The target was the DUF488 domain-containing protein from Agathobacter rectalis.

Target sequence: MALKEIKTGYFAKTKVYSDNGYRPYSISRITPKGCKCGEIKDLAPSWELLKGYKNGMITSGDYTSKYWQMLSSKDVEILLKEKLITLTPEEKGIVLLCYEKNPEDCHRSILASYCNQKFNMKIEEYDLQKDKNINKDEDKDEYEQIELDL

Starting minibinder sequence: NKNKIRELEIEFFIPDPDNDDYPPEEVDSKKVKVKNKDFKKEAKKIIKKVLKKLKKKYKGLTAFVVIYKDDEPYDFLAFDLN

Predicted structure:
């Protein structure tokens, strides 16, 4: 039986992941409409945590600590392994999705670190460069993060 | 292509802060076509206008905002409604 992988990624590339054998799952409080993906809501930050972080009431370090603490209260290994056992033989693994292009800008990198440290997993961000047979440079400027200070 | 017309869609959600299990209520949405070079500027303009309206009804809560570009998820933001 081949080992199944766990990757992290972002919603805009969901089709790329699924086309390459990775079943997509949202770990965000809001899954985009029309996303062809499952959900693991227990891995999404709480509304209170998101509010505190995005309002500047807590630092990014406090956010990391609190999200890590949230994960420690859950059976994260079981949640992930339950999804892995549902995969077909042709599927290579799952991919855990949130919005931000840079994994360091969202909770998915914290989740990966937690699992790698606690369970000796090898969760890493999907390497889009390795699967690049298309002109990636043409799409490079299309995705620009919006920073709004209202 | 800076002059290519893109479809900008913006969804606005107000969650119940005490209930993570319920999907948040979508309270507004806007969809417009803009030139790619104007995408971020138009998004900021629409968000500011809608948030001003939402502050009247949902003062003290937080609005969560999802942005799509040509039906592709683009960004996820949060704003206080003070």
């Amino acid at each position: 039986m081949a080992l199944k992988e766990i990757k992290t990624g972002y919603f805009a590339k969901t089709k790329v992941y699924s086309d390459n054998g990775y079943r997509p799952y949202s770990i965000s409080r809001i899954t985009p409409k029309g996303c062809k993906c499952g959900e693991i809501k227990d891995l999404a930050p709480s509304w209170e945590l998101l509010k505190g972080y995005k309002n500047g009431m807590i630092t990014s370090g406090d956010y990391t600590s609190k999200y890590w603490q949230m994960l420690s209260s859950k059976d994260v290994e079981i949640l992930l392994k339950e999804k892995l056992i549902t995969l077909t033989p042709e599927e290579k693994g799952i991919v855990l999705l949130c919005y931000e292009k840079n994994p360091e800008d969202c909770h998915r990198s914290i989740l990966a670190s937690y699992c790698n440290q606690k369970f000796n997993m090898k969760i890493e961000e999907y390497d889009l460069q390795k699967d690049k047979n298309i002109n990636k440079d043409e799409d490079k400027d299309e995705y620009e993060q919006i920073e709004l200070d209202l | 292509n800076k002059n290519k017309i893109r479809e900008l869609e913006i969804e606005f959600f107000i969650p119940d802060p005490d209930n993570d299990d319920y999907p948040p209520e979508e309270v507004d949405s806007k969809k417009v076509k803009v030139k790619n070079k104007d995408f971020k500027k138009e998004a900021k303009k629409i968000i500011k206008k809608v948030l001003k309206k939402l502050k009247k009804k949902y003062k003290g809560l937080t609005a969560f905002v999802v942005i799509y570009k040509d039906d592709e998820p683009y960004d996820f933001l949060a704003f206080d409604l003070n």

All structures and binding outcomes here were computed, not measured.

The first design changed binder Arg6 to Thr and Asp75 to Val, which left the predicted stability of the complex about the same. Position 6 had no steady target contact either way. On strand 4, Val75 traded a hydrogen bond to the backbone of target Ile146 for packing against target Gln145, suggesting that this bond was dispensable. The starting sequence remained the incumbent, the best design so far.

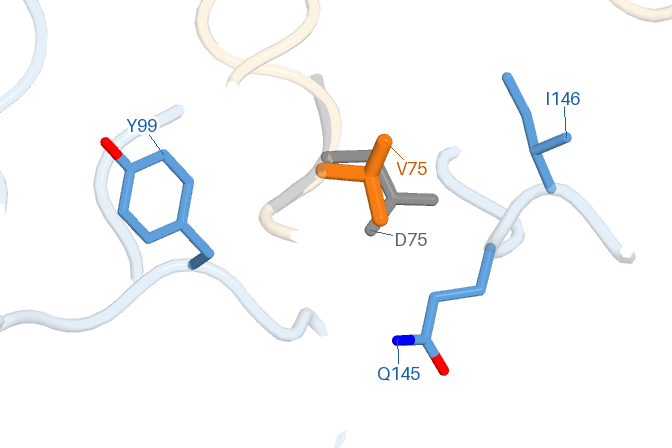
Asp75 to Val is shown near target Gln145 and Ile146, with the old side chain gray, the new one orange and target residues blue. Dashes in these pictures mark polar contacts in a single prediction; the text follows the consensus of the predictions, so the two can differ.

Swapping Pro15 to Val and Glu72 to Leu gave a stronger predicted binder. Val15, on strand 1, lay against target Trp47 as proline had, while Leu72 only grazed target Ala12, where glutamate had packed. Nearby, binder Pro17 gained a backbone hydrogen bond with target Glu48 and contact with target Lys51. Valine suits a strand better than proline and may have let the adjoining loop settle, though neither mutation was tested alone. Both were carried forward.

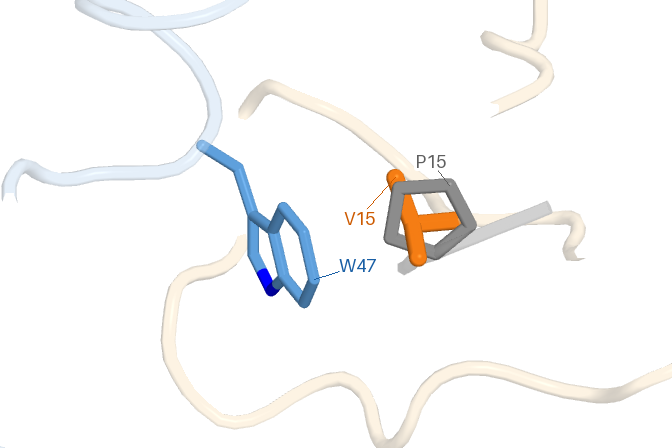
Pro15 to Val is shown beside target Trp47.

Asp20 to Glu with Val66 to Trp, compared with the incumbent, was predicted to reduce affinity sharply. Loop residue Glu20 replaced a backbone hydrogen bond to target Arg29 with a salt bridge. On strand 3, Trp66 reached beyond target Tyr99 to Ile30 and Trp47, but binder Pro17 and Tyr22 lost their backbone hydrogen bonds to the target. The bulky indole may have displaced their loop.

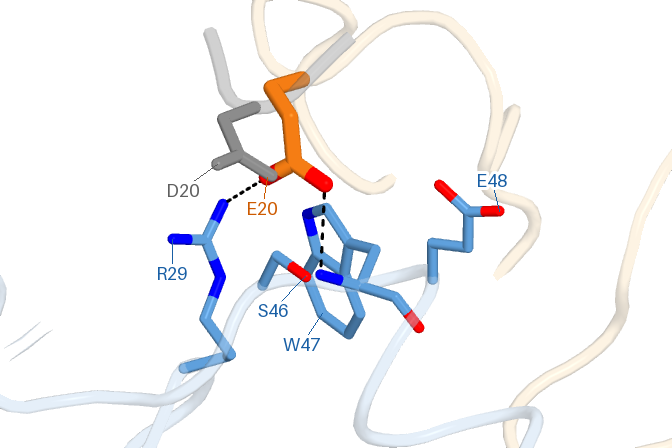
Asp20 to Glu is shown with target Arg29, Ser46 and Trp47.

With Tyr74 to Val and Leu77 to Trp present on strand 4, the binder's modelled hold loosened. Val74 kept contact with target Tyr143 but gave up Glu144 and Ile146. Trp77 packed against target Lys54, Ile146 and Leu148, where leucine had made little contact. Meanwhile, binder Pro17 and Tyr22 lost target contacts, so accommodating the larger ring may have cost more elsewhere than it gained locally.

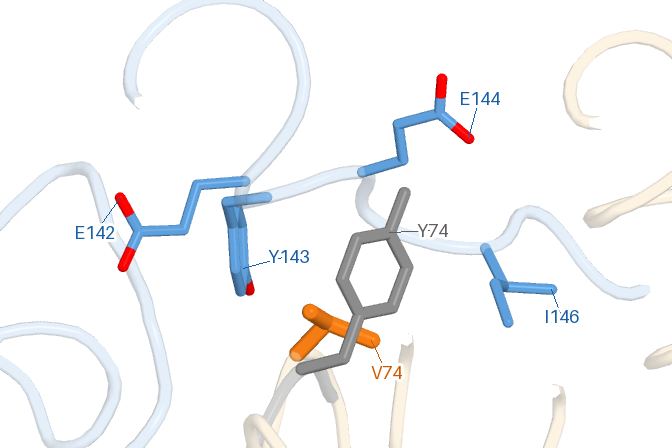
Tyr74 to Val is shown with target Tyr143, Glu144 and Ile146.

When Asp20 to Asn and Phe79 to Asn were made, predicted binding went down. Asn20 still bonded to the backbone of target Trp47 but lost target Arg29. On strand 4, Phe79 had rested against target Leu148 and Leu150, which the small, polar asparagine scarcely reached. Either the lost charge or the lost hydrophobic cover could have been responsible.

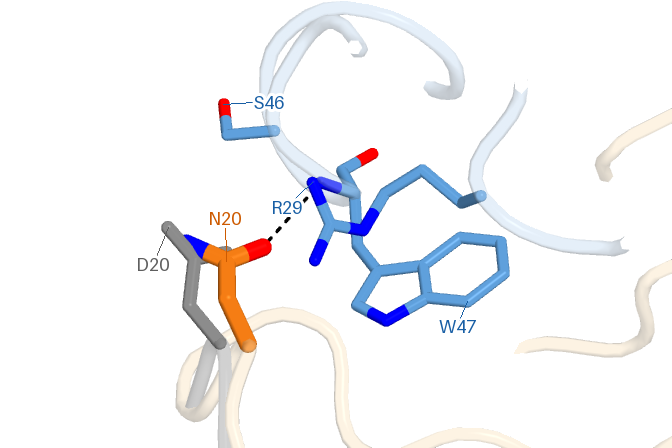
Asp20 to Asn is shown with target Arg29, Ser46 and Trp47.

Under Lys40 to Val and Phe76 to Leu, computed affinity held steady. Val40, on helix 1, kept contact with target Ile146 and added Glu144. On strand 4, Leu76 retained target Lys54 and Tyr99 but lost Ile30 and Leu50. Binder Phe64 picked up target Ile30, perhaps compensating for the smaller side chain. Neither mutation was kept.

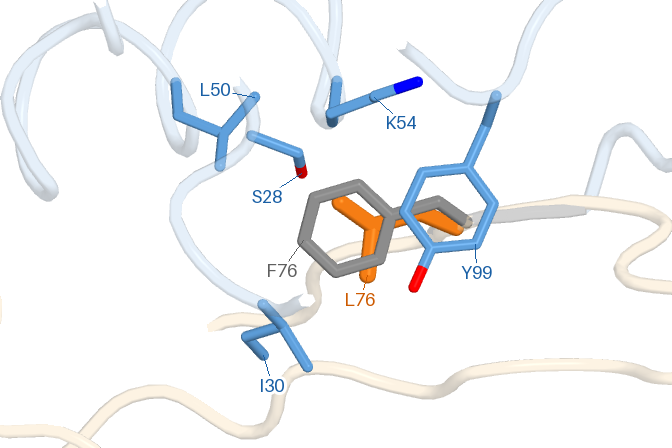
Phe76 to Leu is shown among target Ile30, Leu50, Lys54 and Tyr99.

Glu11 to Gln with Phe64 to His greatly destabilized the modelled complex. Neutral Gln11, on strand 1, lost the salt bridge to target Lys33. His64, on strand 3, still met target Trp47 and Leu50 and added Ile30, but it placed a polar ring among hydrophobic side chains. Both changes plausibly hurt, since a contact can persist while its chemistry becomes less suitable.

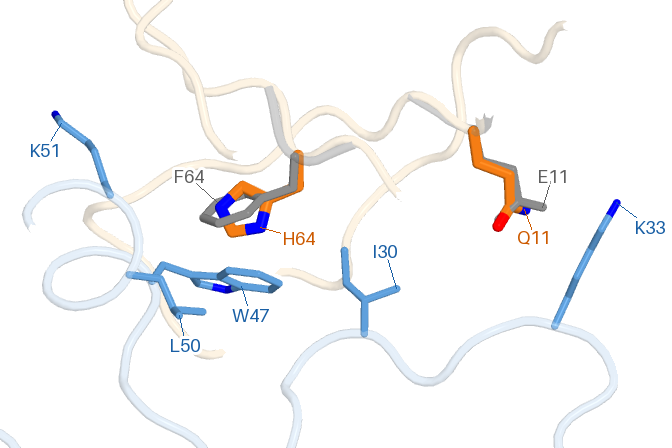
Phe64 to His and Glu11 to Gln are shown with target Ile30, Lys33, Trp47 and Leu50.

With Tyr22 to Ser and Tyr74 to Lys swapped in, the design ended up a stronger predicted binder. Loop residue Ser22 preserved the backbone hydrogen bond to target Trp47, which needed no aromatic ring. Lys74 stayed against target Tyr143 but lost Glu144 and Ile146. Binder Asp18 no longer sat near the like charge of target Glu48, although binder Lys31 now approached target Lys33. The contacts did not clearly explain the gain. This design became the incumbent.

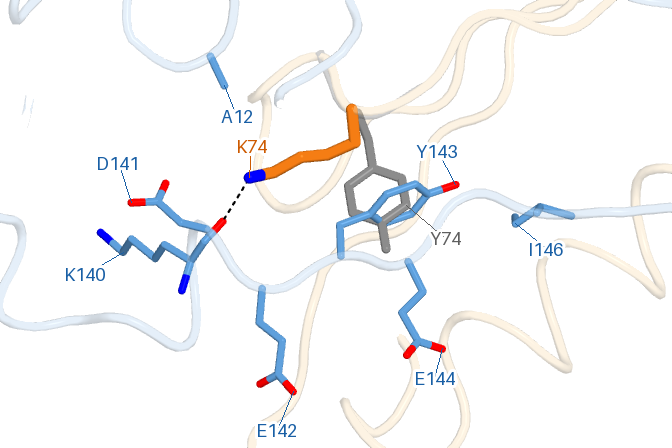
Tyr74 to Lys is shown with target Tyr143, Glu144 and Ile146.

Relative to that incumbent, Val66 to Tyr with Phe79 to Tyr was predicted to reduce affinity greatly. Tyr66 added target Ile30 to its contact with Tyr99, while binder Phe76 lost that same isoleucine. Tyr79 kept target Leu150 but lost Leu148. An aromatic residue at position 66 had again accompanied a large loss, suggesting crowding, though always alongside another mutation.

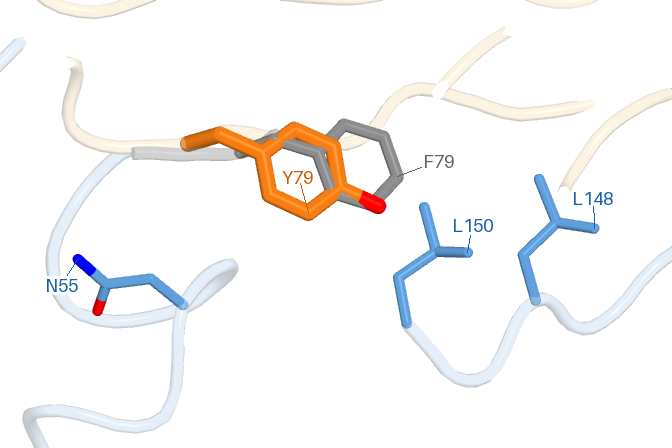
Phe79 to Tyr is shown with target Asn55, Leu148 and Leu150.

Once Pro17 to Ile and Tyr68 to Asn were present, the predicted hold loosened markedly. Ile17 extended its loop's packing from target Lys51 to Trp47 and Glu48. On strand 3, however, Tyr68 had lain against target Pro32 and Lys33 and hydrogen-bonded to the latter's backbone, whereas Asn68 made no lasting contact. Asparagine was probably too short, and losing proline's rigidity may also have mattered.

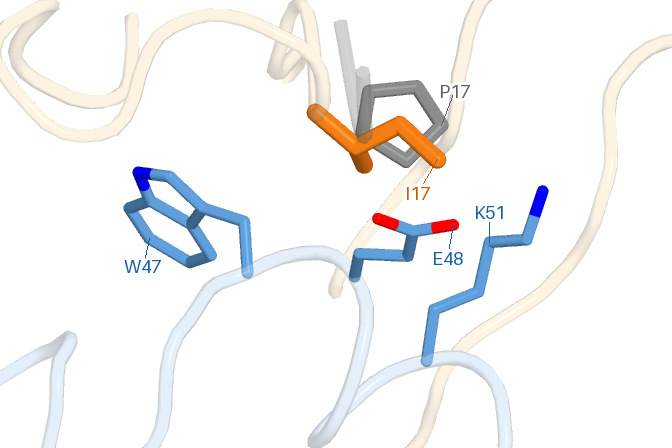
Pro17 to Ile is shown with target Trp47, Glu48 and Lys51.

When Tyr68 to Asp and Ala78 to Arg were introduced, predicted binding fell steeply. The binder could not be placed reliably, so its new contacts were unknown. Aspartate removed the ring that had met target Pro32 and Lys33, while arginine put a long, positive side chain where alanine had touched target Lys54. Either could have disrupted the fit.

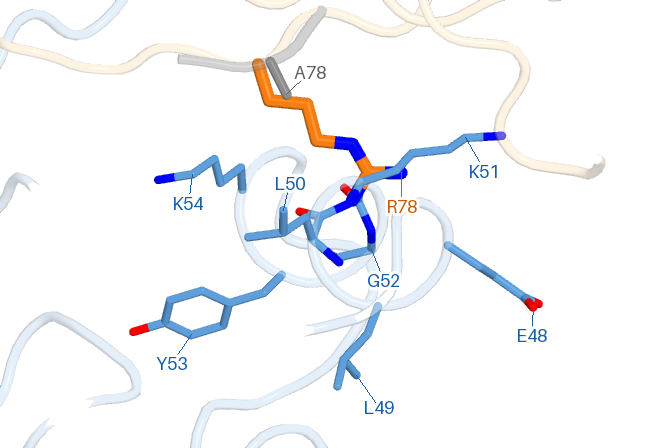
Ala78 to Arg, laid onto the incumbent's pose, is shown near target Leu50, Lys51 and Lys54.

Under Asn36 to Asp and Lys74 to Met, expected affinity stayed level. Position 36, on helix 1, had no steady target contact before or after. Met74 leaned on target Tyr143 just as lysine had, suggesting that this contact did not require a positive charge. The incumbent stood.

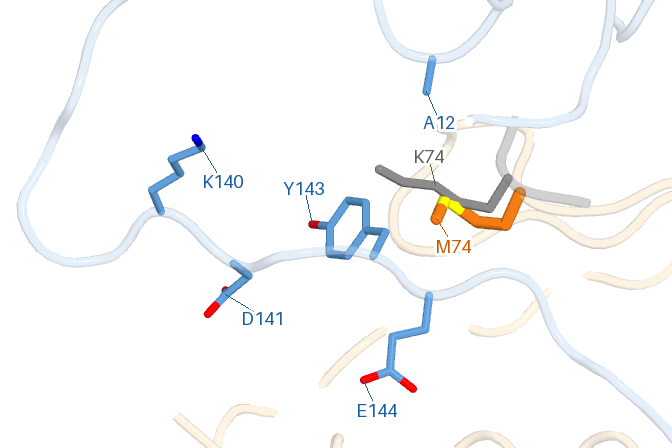
Lys74 to Met is shown near target Tyr143 and Glu144.

Phe39 to Val with Lys44 to Val left the modelled complex about as stable as before. Both helix 1 positions largely withdrew, the former from target Tyr143 and the latter from target Ile146 and Leu148. Their packing may have mattered little, or new contacts, such as binder Arg6 against target Lys140, may have offset it. The mutations were not retained.

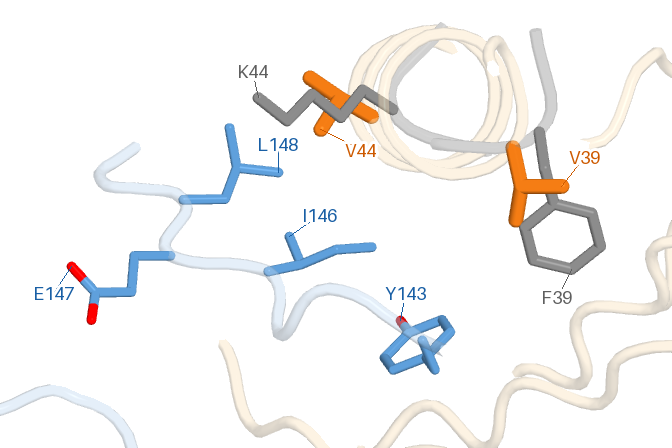
Lys44 to Val and Phe39 to Val are shown with target Tyr143, Ile146 and Leu148.

Swapping Asn36 to Gly and Lys74 to Tyr gave a design predicted to bind much like the incumbent, which stayed in place. Gly36 remained off the interface. Tyr74 kept target Tyr143 and recovered its packing with target Glu144 and Ile146, along with the hydrogen bond to the glutamate's backbone. Since restoring tyrosine changed little, Ser22 may have driven the earlier gain, assuming Gly36 had no effect.

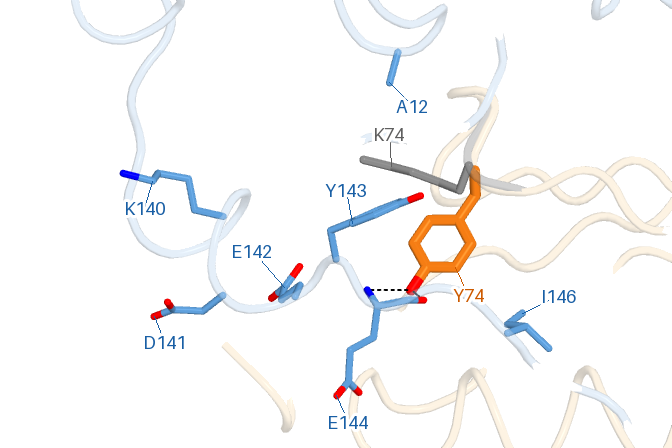
Lys74 to Tyr is shown with target Tyr143, Glu144 and Ile146.

Glu9 to Gly with Pro24 to Phe was predicted to lower affinity relative to the incumbent. Gly9 lost a salt bridge to target Lys33, although binder Glu26 formed one instead. Phe24 touched target Ile30 and Trp47, as proline had. Glycine in strand 1 and the removal of a loop proline could each have made the binding surface less rigid.

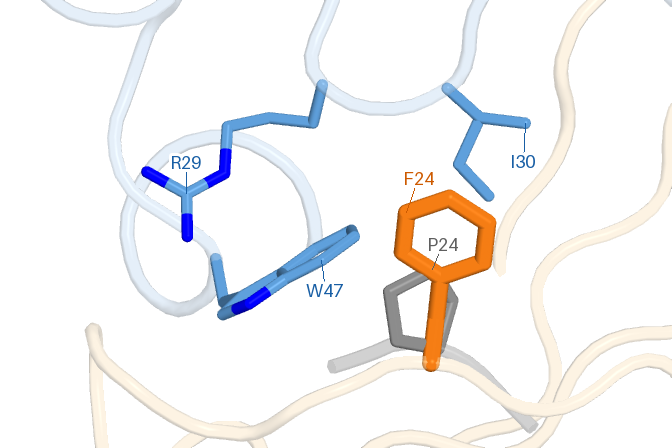
Pro24 to Phe is shown with target Arg29, Ile30 and Trp47.

With Phe13 to Tyr and Asp20 to Ser in place, the computed hold slackened. Tyr13, on strand 1, preserved the contact with target Ile30. Ser20 kept the backbone hydrogen bond to target Arg29 but lost the salt bridge to it, the packing against target Ser46 and the bond to the backbone of target Trp47. The short, neutral serine was the likelier cause, though it was not tested alone.

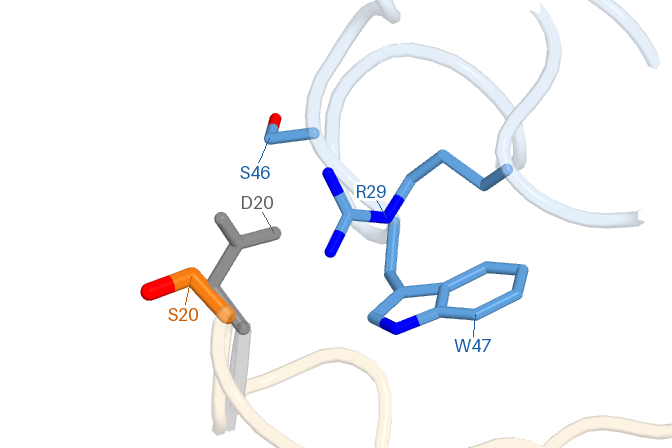
Asp20 to Ser is shown with target Arg29, Ser46 and Trp47.

When Ile67 to Val and Phe76 to Leu were made, predicted binding stayed put. The shorter Val67, on strand 3, only brushed target Ile146, where isoleucine had packed. Leu76 again retained target Lys54 and Tyr99 while losing Ile30 and Leu50, supporting the idea that an aliphatic side chain sufficed there. The incumbent was kept.

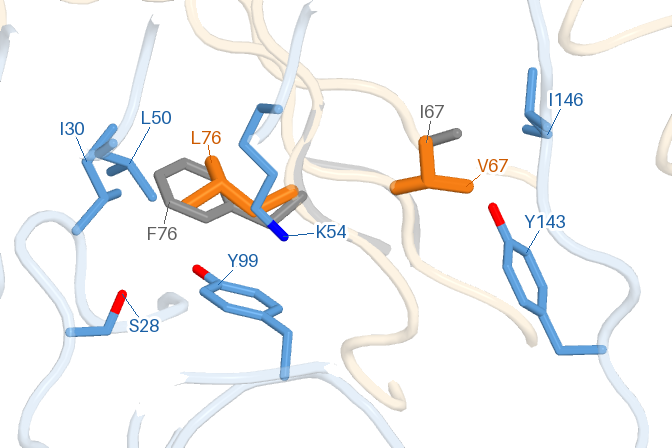
Phe76 to Leu and Ile67 to Val are shown with target Ile30, Lys54, Tyr99 and Ile146.

The best design overall was the eighth, which carried Pro15 to Val, Tyr22 to Ser, Glu72 to Leu and Tyr74 to Lys. It was predicted to bind better than the start, with a confidently modelled interface.

Final sequence: NKNKIRELEIEFFIVDPDNDDSPPEEVDSKKVKVKNKDFKKEAKKIIKKVLKKLKKKYKGLTAFVVIYKDDLPKDFLAFDLN

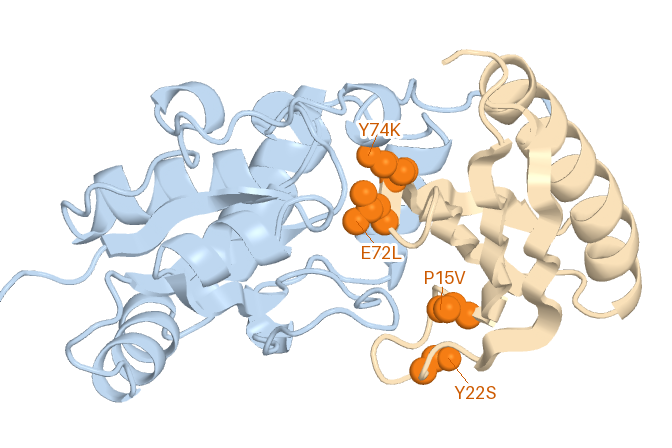
The whole final complex is shown with the target pale blue, the binder pale orange and the side chains that differ from the start as orange spheres.

The predictions favored a binder that covered target Ile30, Trp47, Leu50 and Tyr99 with hydrophobic side chains of suitable size: valines at binder positions 15 and 66, phenylalanines at 13 and 64, proline at 24, and phenylalanine or leucine at 76. Around that patch they favored binder Glu9 and Glu11 opposite target Lys33, binder Asp20 beside target Arg29, binder Tyr68 against target Pro32 and Lys33, and binder Phe79 on target Leu148 and Leu150. A small serine sufficed at binder position 22, and position 74 accepted lysine, methionine or tyrosine.

Because mutations came in pairs, the warnings were inferences. The predictions argued against aromatic bulk at binder position 66, polar replacements at 64 and 79, short side chains at 68, removal of the acids at 9 and 11, and even conservative replacement of Asp20. Larger side chains that added contacts gave no assurance of better predicted binding, particularly when the binder's loop lost its backbone hydrogen bonds to target Trp47 and Glu48.